Engineer: The target is an SCP2 sterol-binding domain-containing protein from an Anaerolineales bacterium, possibly one domain of it: MAFFRTTKQLYVVVEQLFFRIMEEDARAGEAMASSRMLVHMQTTEPEGLIVINGRVQPVRFLFGVNESSPDLQVTLSGDALHQILLGELGLRQAMSLKQLQVKGPIFKMMLLLPLFQHTQRIYPTILREQGLR

The starting design is a 64-residue minibinder: MSEKEFEKFLKSVKKTAKTAKEYLDVWKSAFDKGLLSDKQFIEMVEGGKELFGEKFNKALREDL

Predicted complex (target, then binder):
Amino acid sequence: MAFFRTTKQLYVVVEQLFFRIMEEDARAGEAMASSRMLVHMQTTEPEGLIVINGRVQPVRFLFGVNESSPDLQVTLSGDALHQILLGELGLRQAMSLKQLQVKGPIFKMMLLLPLFQHTQRIYPTILREQGLR
Amino acid sequence: MSEKEFEKFLKSVKKTAKTAKEYLDVWKSAFDKGLLSDKQFIEMVEGGKELFGEKFNKALREDL
């Protein structure tokens, strides 16, 4: 059974996580904003679309809304995302294992690192707040 | 790369790179060669911003 039961559950968790990260480290989104990068994260099980929009300041996070042509498109399952947010699966490791499929240059994808480096510390707290751990 | 090796590498790049483009080229080369840990990649983002400011941001946009 997939860790996230519904797309809404996935969106709430990820939204709360990213907002908490930005509150704790306002610079976490700066590389994306400076590069004006827009990313589509397409999930499976559950199906969802998470947009990380660096073409505005501050970086904007959208859920279930296809806004623009992305510079980078990544595809992963909800379980792969869960493992990445826990820090149990690295971004480069996920690509190597074909658990993360990337359309776009890998160097660009690594500009997400400042945003994702905080997740393993914060994400367990978000899960507890949402009744998932 | 080891933390001491990276510190020496970054100091050298900051001393020798005259433009944001030169910094970016060296950074991308090190990344492509697999020489940078995730932490070191992030440190090069910060280094480029510190050294070149808005010119670094522009170089990132033009290369991407």

Where do they meet?

Analyst: The site is mostly helical. Binder helices 2 and 3 cover a hydrophobic patch formed by the target's Ile106, Phe107, Met110, Leu111, Leu113 and Pro114. Helix 4 lies against the target's more polar Ser34, Ser35 and Arg36, and the binder's tail reaches target Lys108. All structures, and all verdicts on whether an edit strengthens or weakens binding, are computed rather than measured.

Engineer: Call the best design so far the reference. Binder Lys49, in helix 3, forms a salt bridge with target Glu30. What does Lys49Arg do?

Analyst: Predicted binding is reduced. Arginine finds no stable partner, and helix 4 loses some packing against target Ser34 and Ser35. The charge is the same, so lysine's shape probably matters.

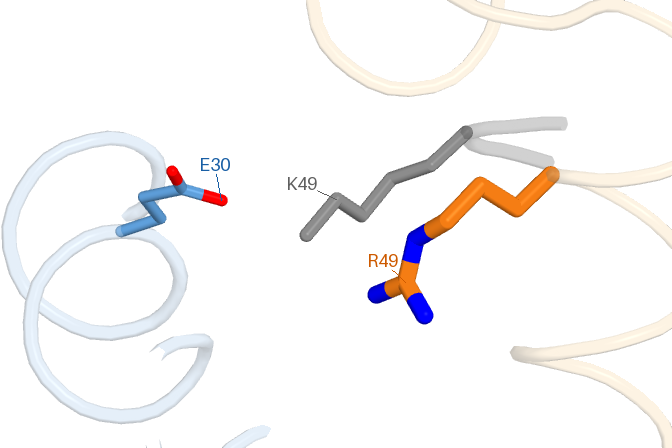
Lys49Arg beside target Glu30, with the old side chain gray, the new one orange and the target blue. Throughout, dashed lines are the polar contacts of just the one model drawn; a bond that most other predictions lack is treated as absent in the text.

Engineer: Binder Arg61, in helix 4, hydrogen-bonds to the backbone of target Ser34 and rests against Ser35 and Arg36. How does Arg61Leu fare?

Analyst: It is a far poorer predicted binder and cannot be placed reliably on the target. Leucine's side chain offers no hydrogen bond, which may suit this polar edge badly.

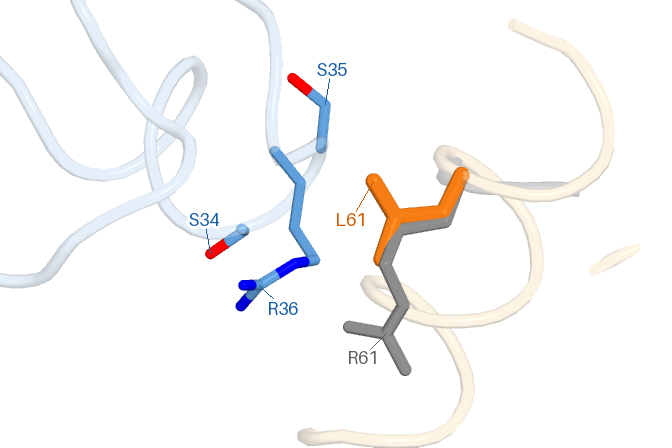
Arg61Leu laid onto the earlier pose, with target Ser34, Ser35 and Arg36.

Engineer: And Arg61Glu, which reverses the charge next to target Arg36?

Analyst: That is inferior by the score. Glutamate makes no lasting contact, binder Lys49 loses its salt bridge, and binder Asn57 no longer packs against target Ser34. An opposite charge apparently cannot replace arginine's contacts.

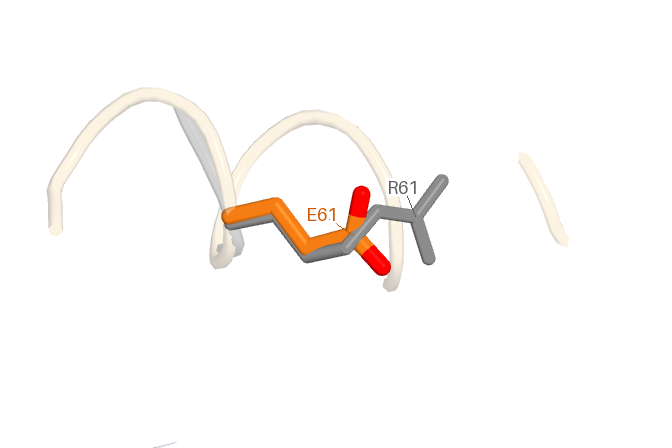
Arg61Glu, with the old binder laid onto the new pose.

Engineer: Binder Asn57, also in helix 4, touches and hydrogen-bonds to target Ser34. What about Asn57Asp?

Analyst: The modelled interface improves, and this candidate becomes the reference. Aspartate keeps both interactions, while target Lys108 gains a hydrogen bond to the backbone of binder Leu60 and contact with binder Asp63. A carboxylate may be a better acceptor for the serine hydroxyl.

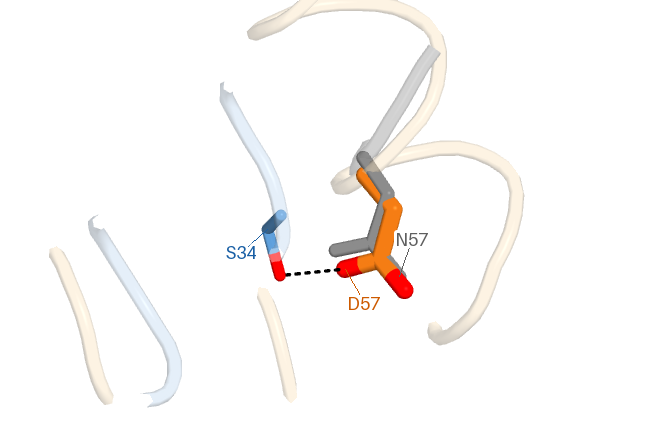
Asn57Asp with target Ser34.

Engineer: Binder Ser37, in a loop, just grazes target Arg92. What happens with Ser37Trp?

Analyst: Predicted binding is sharply reduced. Tryptophan gains no steady contact. The new interactions with target Lys108 disappear, and that lysine bonds to the backbone of binder Leu64 instead. The local contacts don't explain so large a loss.

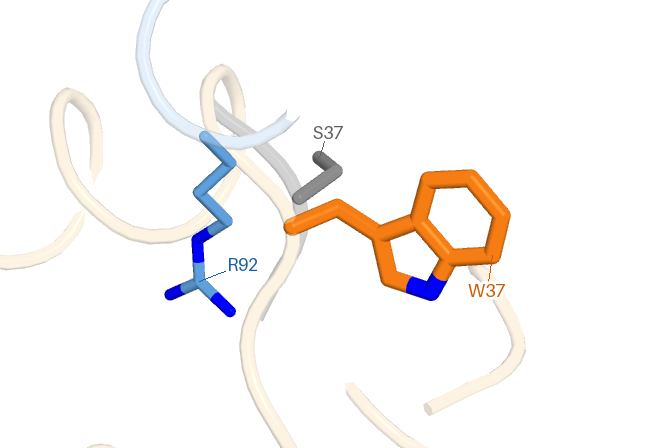
Ser37Trp with target Arg92.

Engineer: Binder Phe41, in helix 3, sits against target Phe107, Met110, Leu111 and Leu113. How does Phe41Glu compare?

Analyst: It is far inferior by the score. Glutamate forms a salt bridge with target Arg92 and still touches Met110 and Leu113, but leaves Phe107 and Leu111, and neighbouring contacts rearrange. The bridge probably cannot repay swapping a ring for a charge in a hydrophobic patch.

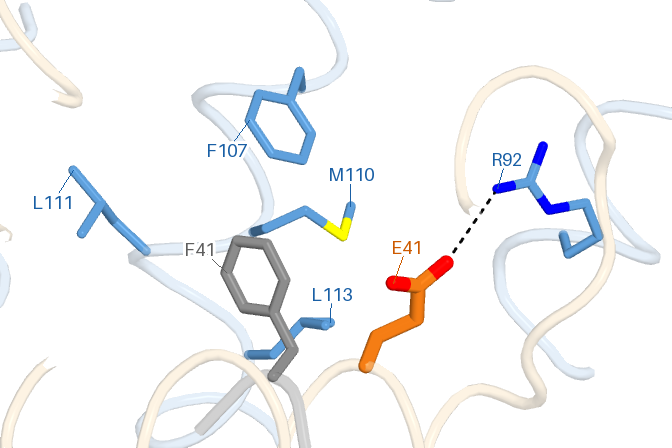
Phe41Glu among target Arg92, Phe107, Met110, Leu111 and Leu113.

Engineer: In this reference, binder Arg61 leans on target Ser35 and Arg36, close to the latter's positive charge. What does Arg61His give?

Analyst: A poorer predicted binder. Histidine touches only target Arg36. Binder Asp57 loses its hydrogen bond, and binder Leu60 and Asp63 come away from target Ser35 and Lys108, respectively. A short ring may support this edge less well than a long, flexible side chain.

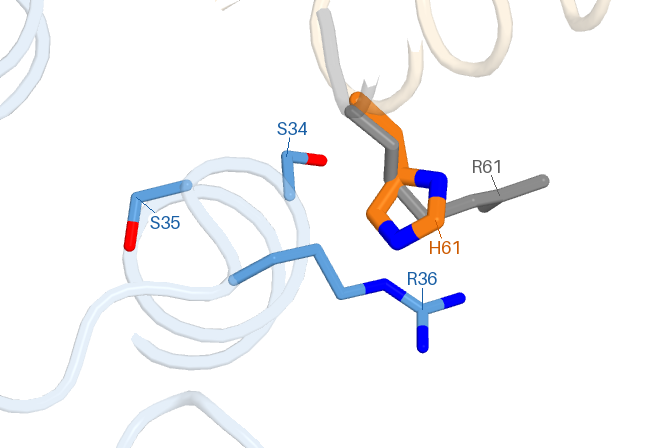
Arg61His with target Ser34, Ser35 and Arg36.

Engineer: Consider Lys28Arg + Asp38Glu + Phe41Met. Binder Lys28, in helix 2, touches target Phe107. In binder helix 3, Asp38 pairs with target Arg92 and touches Leu113, while Phe41 covers the hydrophobic patch.

Analyst: The modelled interface deteriorates greatly. Binder Arg28 keeps its contact, but Glu38 loses the salt bridge and Met41 misses target Leu111. Binder Val45 and Leu60 gain packing on the patch, while helix 4 loses interactions with target Ser34 and Ser35. Those losses may be the cause, but no edit can be singled out.

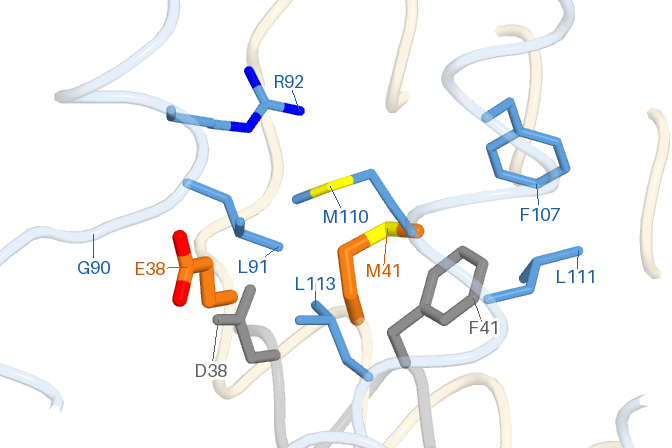
Phe41Met + Asp38Glu, with target residues including Arg92, Phe107, Met110, Leu111 and Leu113.

Engineer: Binder Val45, in helix 3, only brushes target Ala31 and Leu111. What about Val45Ile?

Analyst: Predicted binding is improved, so the edit joins Asn57Asp in the reference. Isoleucine packs against target Ala31, Leu111 and Pro114. Its extra carbon plausibly fills a nonpolar gap while preserving valine's branched shape.

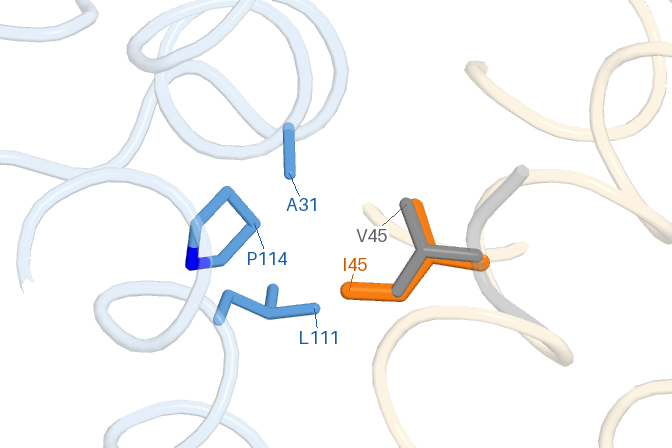
Val45Ile among target Ala31, Leu111 and Pro114.

Engineer: How about Asp38Asn + Arg61Lys + Leu64Asn? Here binder Asp38 contacts target Leu113, binder Arg61 meets target Ser35 and Arg36, and the binder's terminal Leu64 rests on target Lys108.

Analyst: This candidate is superior by the score, and all three edits carry forward. Asn38 keeps its contact, Lys61 touches target Arg36 and makes a backbone-to-backbone hydrogen bond with Ser34, and Asn64 hardly reaches target Lys108. Binder Trp27 gains target Leu111, and binder Leu60 gains target Ser34. The backbone bond to target Lys108 passes from binder Leu60 to Asp63. Helix 4 may be better seated, though the credit belongs to the combination.

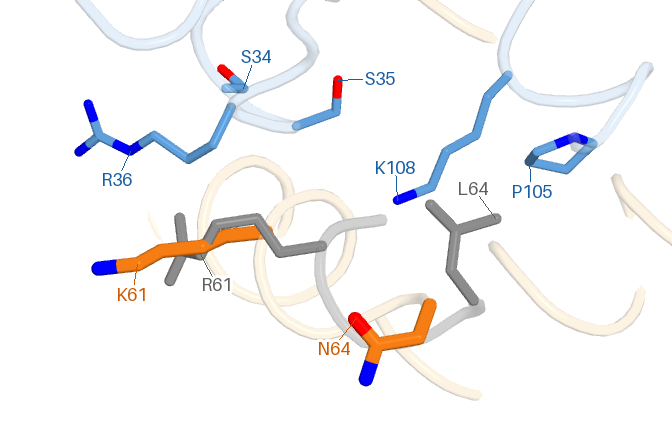
Arg61Lys + Leu64Asn with target Ser34, Ser35, Arg36, Pro105 and Lys108.

Engineer: Binder Asp57 still touches and hydrogen-bonds to target Ser34. What does Asp57Gln do?

Analyst: It is predicted to be harmful. Glutamine touches the serine without bonding to it, and binder Leu60 loses target Ser35. The longer side chain probably puts its polar group out of position.

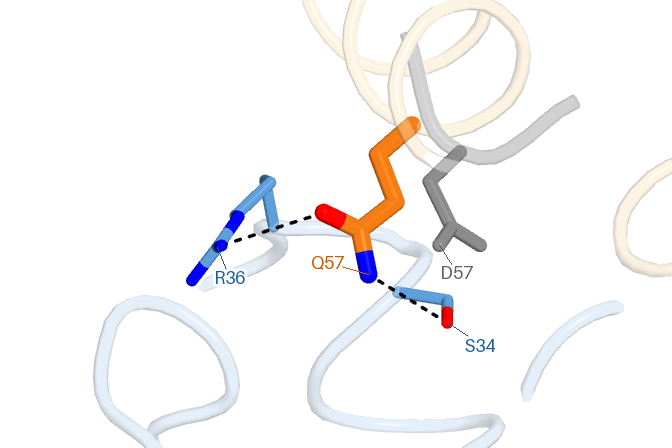
Asp57Gln with target Ser34 and Arg36.

Engineer: Binder Asn38 lies against target Leu113. How does Asn38Leu fare?

Analyst: Predicted binding is greatly reduced, and no dependable pose emerges. Leucine beside leucine looks compatible, so the contacts don't explain this. The position may need a small polar side chain.

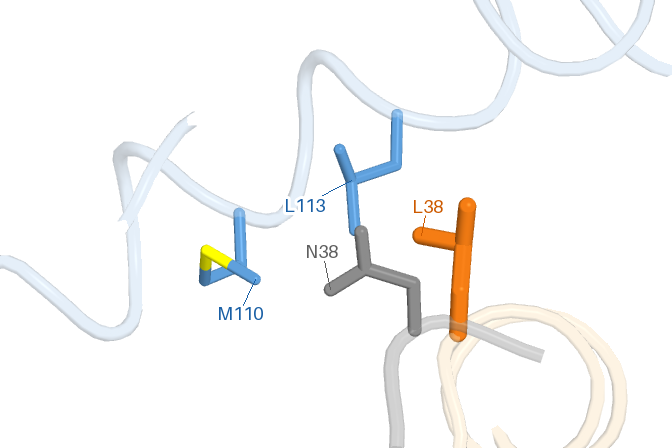
Asn38Leu with target Met110 and Leu113.

Engineer: Binder Trp27, in helix 2, contacts target Phe107 and Leu111. What happens with Trp27Lys?

Analyst: The candidate is far inferior by the score, and its placement is uncertain. Trading a broad aromatic ring for a charged chain likely removes hydrophobic packing, and might also unsettle the binder's own fold.

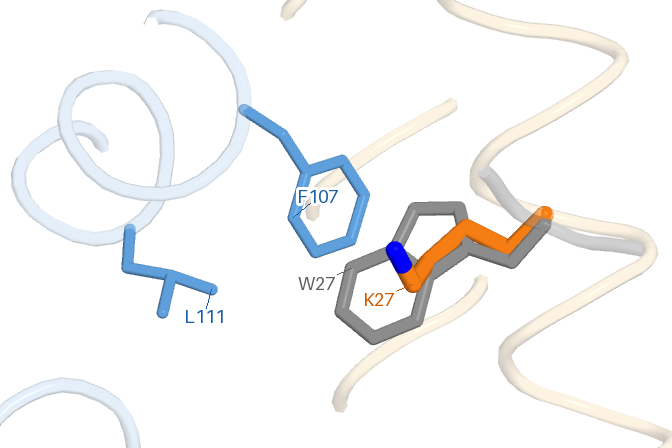
Trp27Lys laid onto the earlier pose, with target Phe107 and Leu111.

Engineer: Binder Leu60, in helix 4, sits on target Ser34 and Ser35. And Leu60Val?

Analyst: The modelled interface deteriorates markedly. Valine merely skims target Lys108 and Leu111, and binder Asp57 loses its hydrogen bond to target Ser34. Valine is shorter and branches next to the backbone, so it may both lack reach and suit the helix less well.

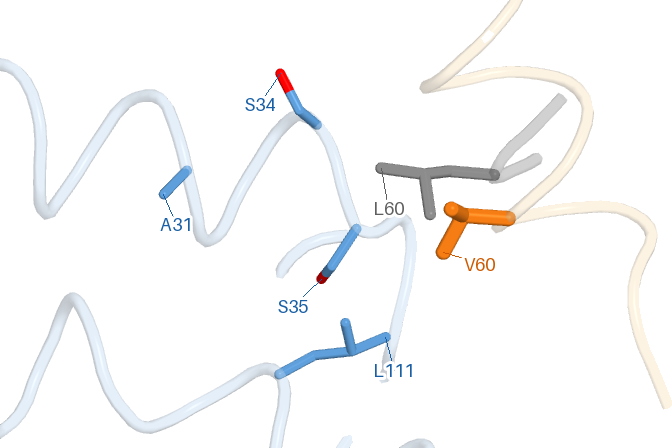
Leu60Val with target Ala31, Ser34, Ser35 and Leu111.

Engineer: Take Ile42Glu + Asp63Asn + Asn64Leu. Binder Ile42, in helix 3, contacts target Leu113, Pro114 and Gln117. In the binder's tail, Asp63 bonds through its backbone to target Lys108, which Asn64 grazes.

Analyst: Together they are predicted to be very harmful, leaving no trustworthy pose. A charge against the target's leucine and proline is a plausible cause, but the tail edits could contribute.

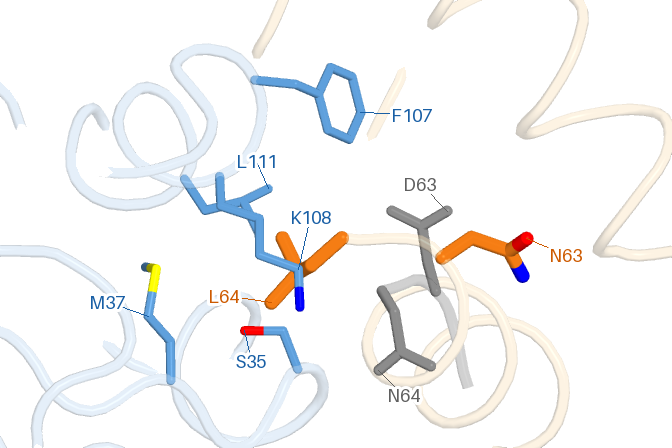
Asn64Leu + Asp63Asn laid onto the earlier pose, with target Ser35, Met37, Phe107, Lys108 and Leu111.

Engineer: What of Lys28Arg + Asn38Thr + Ile42Lys? Binder Lys28 touches target Phe107, and the other two share target Leu113, with Ile42 also reaching Pro114 and Gln117.

Analyst: That makes a much poorer predicted binder, with no reliable pose from which to read contacts. It fits the idea that position 42 tolerates charge badly, although neither charge appears there as a lone edit.

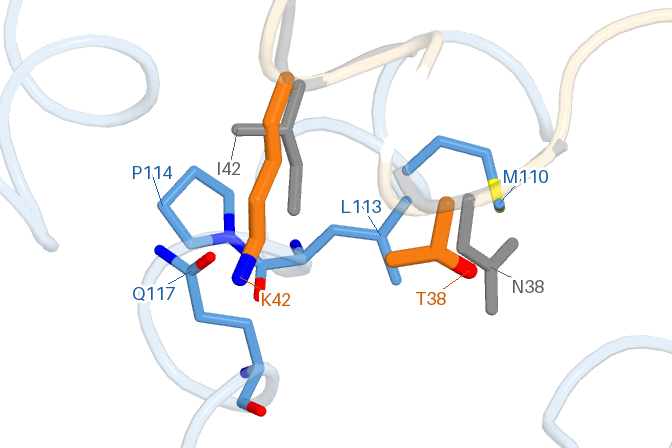
Ile42Lys + Asn38Thr laid onto the earlier pose, with target Met110, Leu113, Pro114 and Gln117.

Engineer: And Phe41Leu + Ile42Ala + Lys61Leu? Binder Phe41 and Ile42 cover the hydrophobic patch, while Lys61 meets target Ser34 and Arg36.

Analyst: Predicted binding is heavily reduced, and the binder shifts. Its Leu41 and Leu61 make only glancing contacts, and Ala42 keeps target Leu113 and Gln117 but misses Pro114. Binder Leu24 and Trp27 slide from target Phe107 to Met110. Smaller side chains may fail to hold helix 3 in place, but leucine at 61 is also harmful alone in the starting design's predictions.

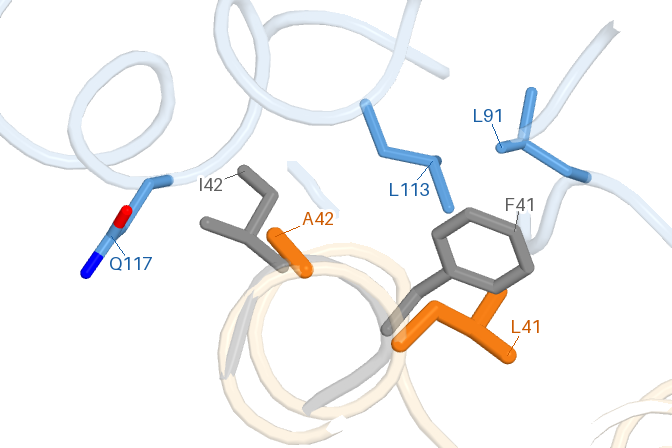
Phe41Leu + Ile42Ala, with the old binder laid onto the new pose beside target Leu91, Leu113 and Gln117.

Engineer: How does Lys28Arg + Asp57Asn + Lys61Glu compare? The old residues touch target Phe107, Ser34 and Arg36, respectively, and the latter two hydrogen-bond to Ser34.

Analyst: It is far inferior by the score. Each position keeps its packing partner, and Glu61 even forms a salt bridge with target Arg36, but both hydrogen bonds vanish. Binder Ile45 loses target Ala31, and binder Leu60 moves from target Ser34 to Leu111. The serine interactions may be worth more than the bridge, though the edits aren't separated.

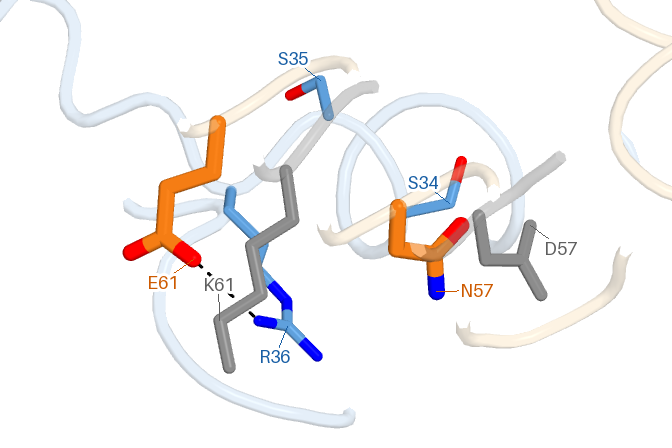
Lys61Glu + Asp57Asn with target Ser34, Ser35 and Arg36.

Engineer: What about Leu36Met + Asn38Lys + Leu60Ile? Binder Leu36, in a loop, lightly touches target Arg92, Asn38 meets target Leu113, and Leu60 rests on target Ser34 and Ser35.

Analyst: The set is predicted to be strongly harmful, and no convincing pose results. Positions 38 and 60 are each sensitive to other single edits, and isoleucine branches as valine does, so either could be involved. The methionine's effect is unknown.

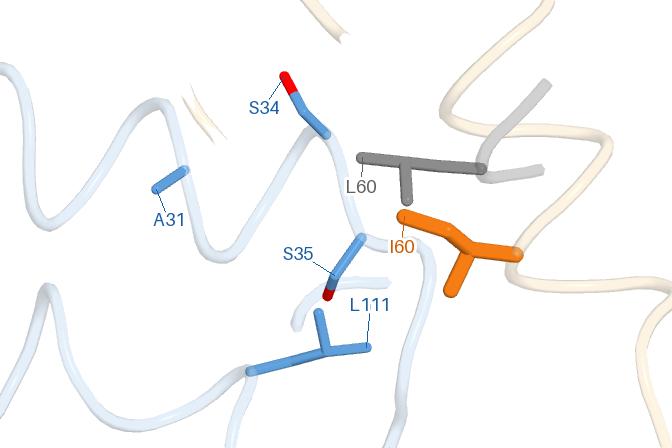
Leu60Ile with target Ala31, Ser34, Ser35 and Leu111.

Engineer: Which design is best overall?

Analyst: The one carrying Asp38Asn + Val45Ile + Asn57Asp + Arg61Lys + Leu64Asn. It is a far better predicted binder than the start, with a confidently modelled interface. Its sequence is: MSEKEFEKFLKSVKKTAKTAKEYLDVWKSAFDKGLLSNKQFIEMIEGGKELFGEKFDKALKEDN

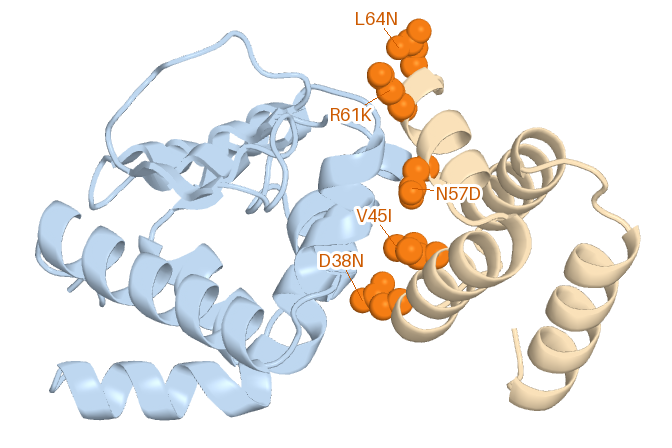
The whole final complex, with the target pale blue, the binder pale orange and side chains that differ from the start as orange spheres.

Engineer: So what does this target want from a binder?

Analyst: The predictions favor a well-filled hydrophobic face over target Phe107, Met110, Leu111, Leu113 and Pro114. The binder supplies aromatic rings at 27 and 41 and isoleucines at 42 and 45. Its Leu24, Lys28 and Phe31 surround target Phe107, though their individual importance is untested.

Around that face, they favor precise polar contacts: lysine at 49 for target Glu30, aspartate at 57 for target Ser34, and a tail backbone that bonds to target Lys108. Binder position 60 does best with leucine, 61 with a long basic side chain, and 38 apparently with a small polar one.

They argue against charged or smaller residues in the centre of the hydrophobic face, tryptophan at 37, leucine at 38 or 61, and valine at 60. Even a conservative edit can cost predicted binding, and a new salt bridge doesn't appear to make up for lost central packing or lost hydrogen bonds to target Ser34.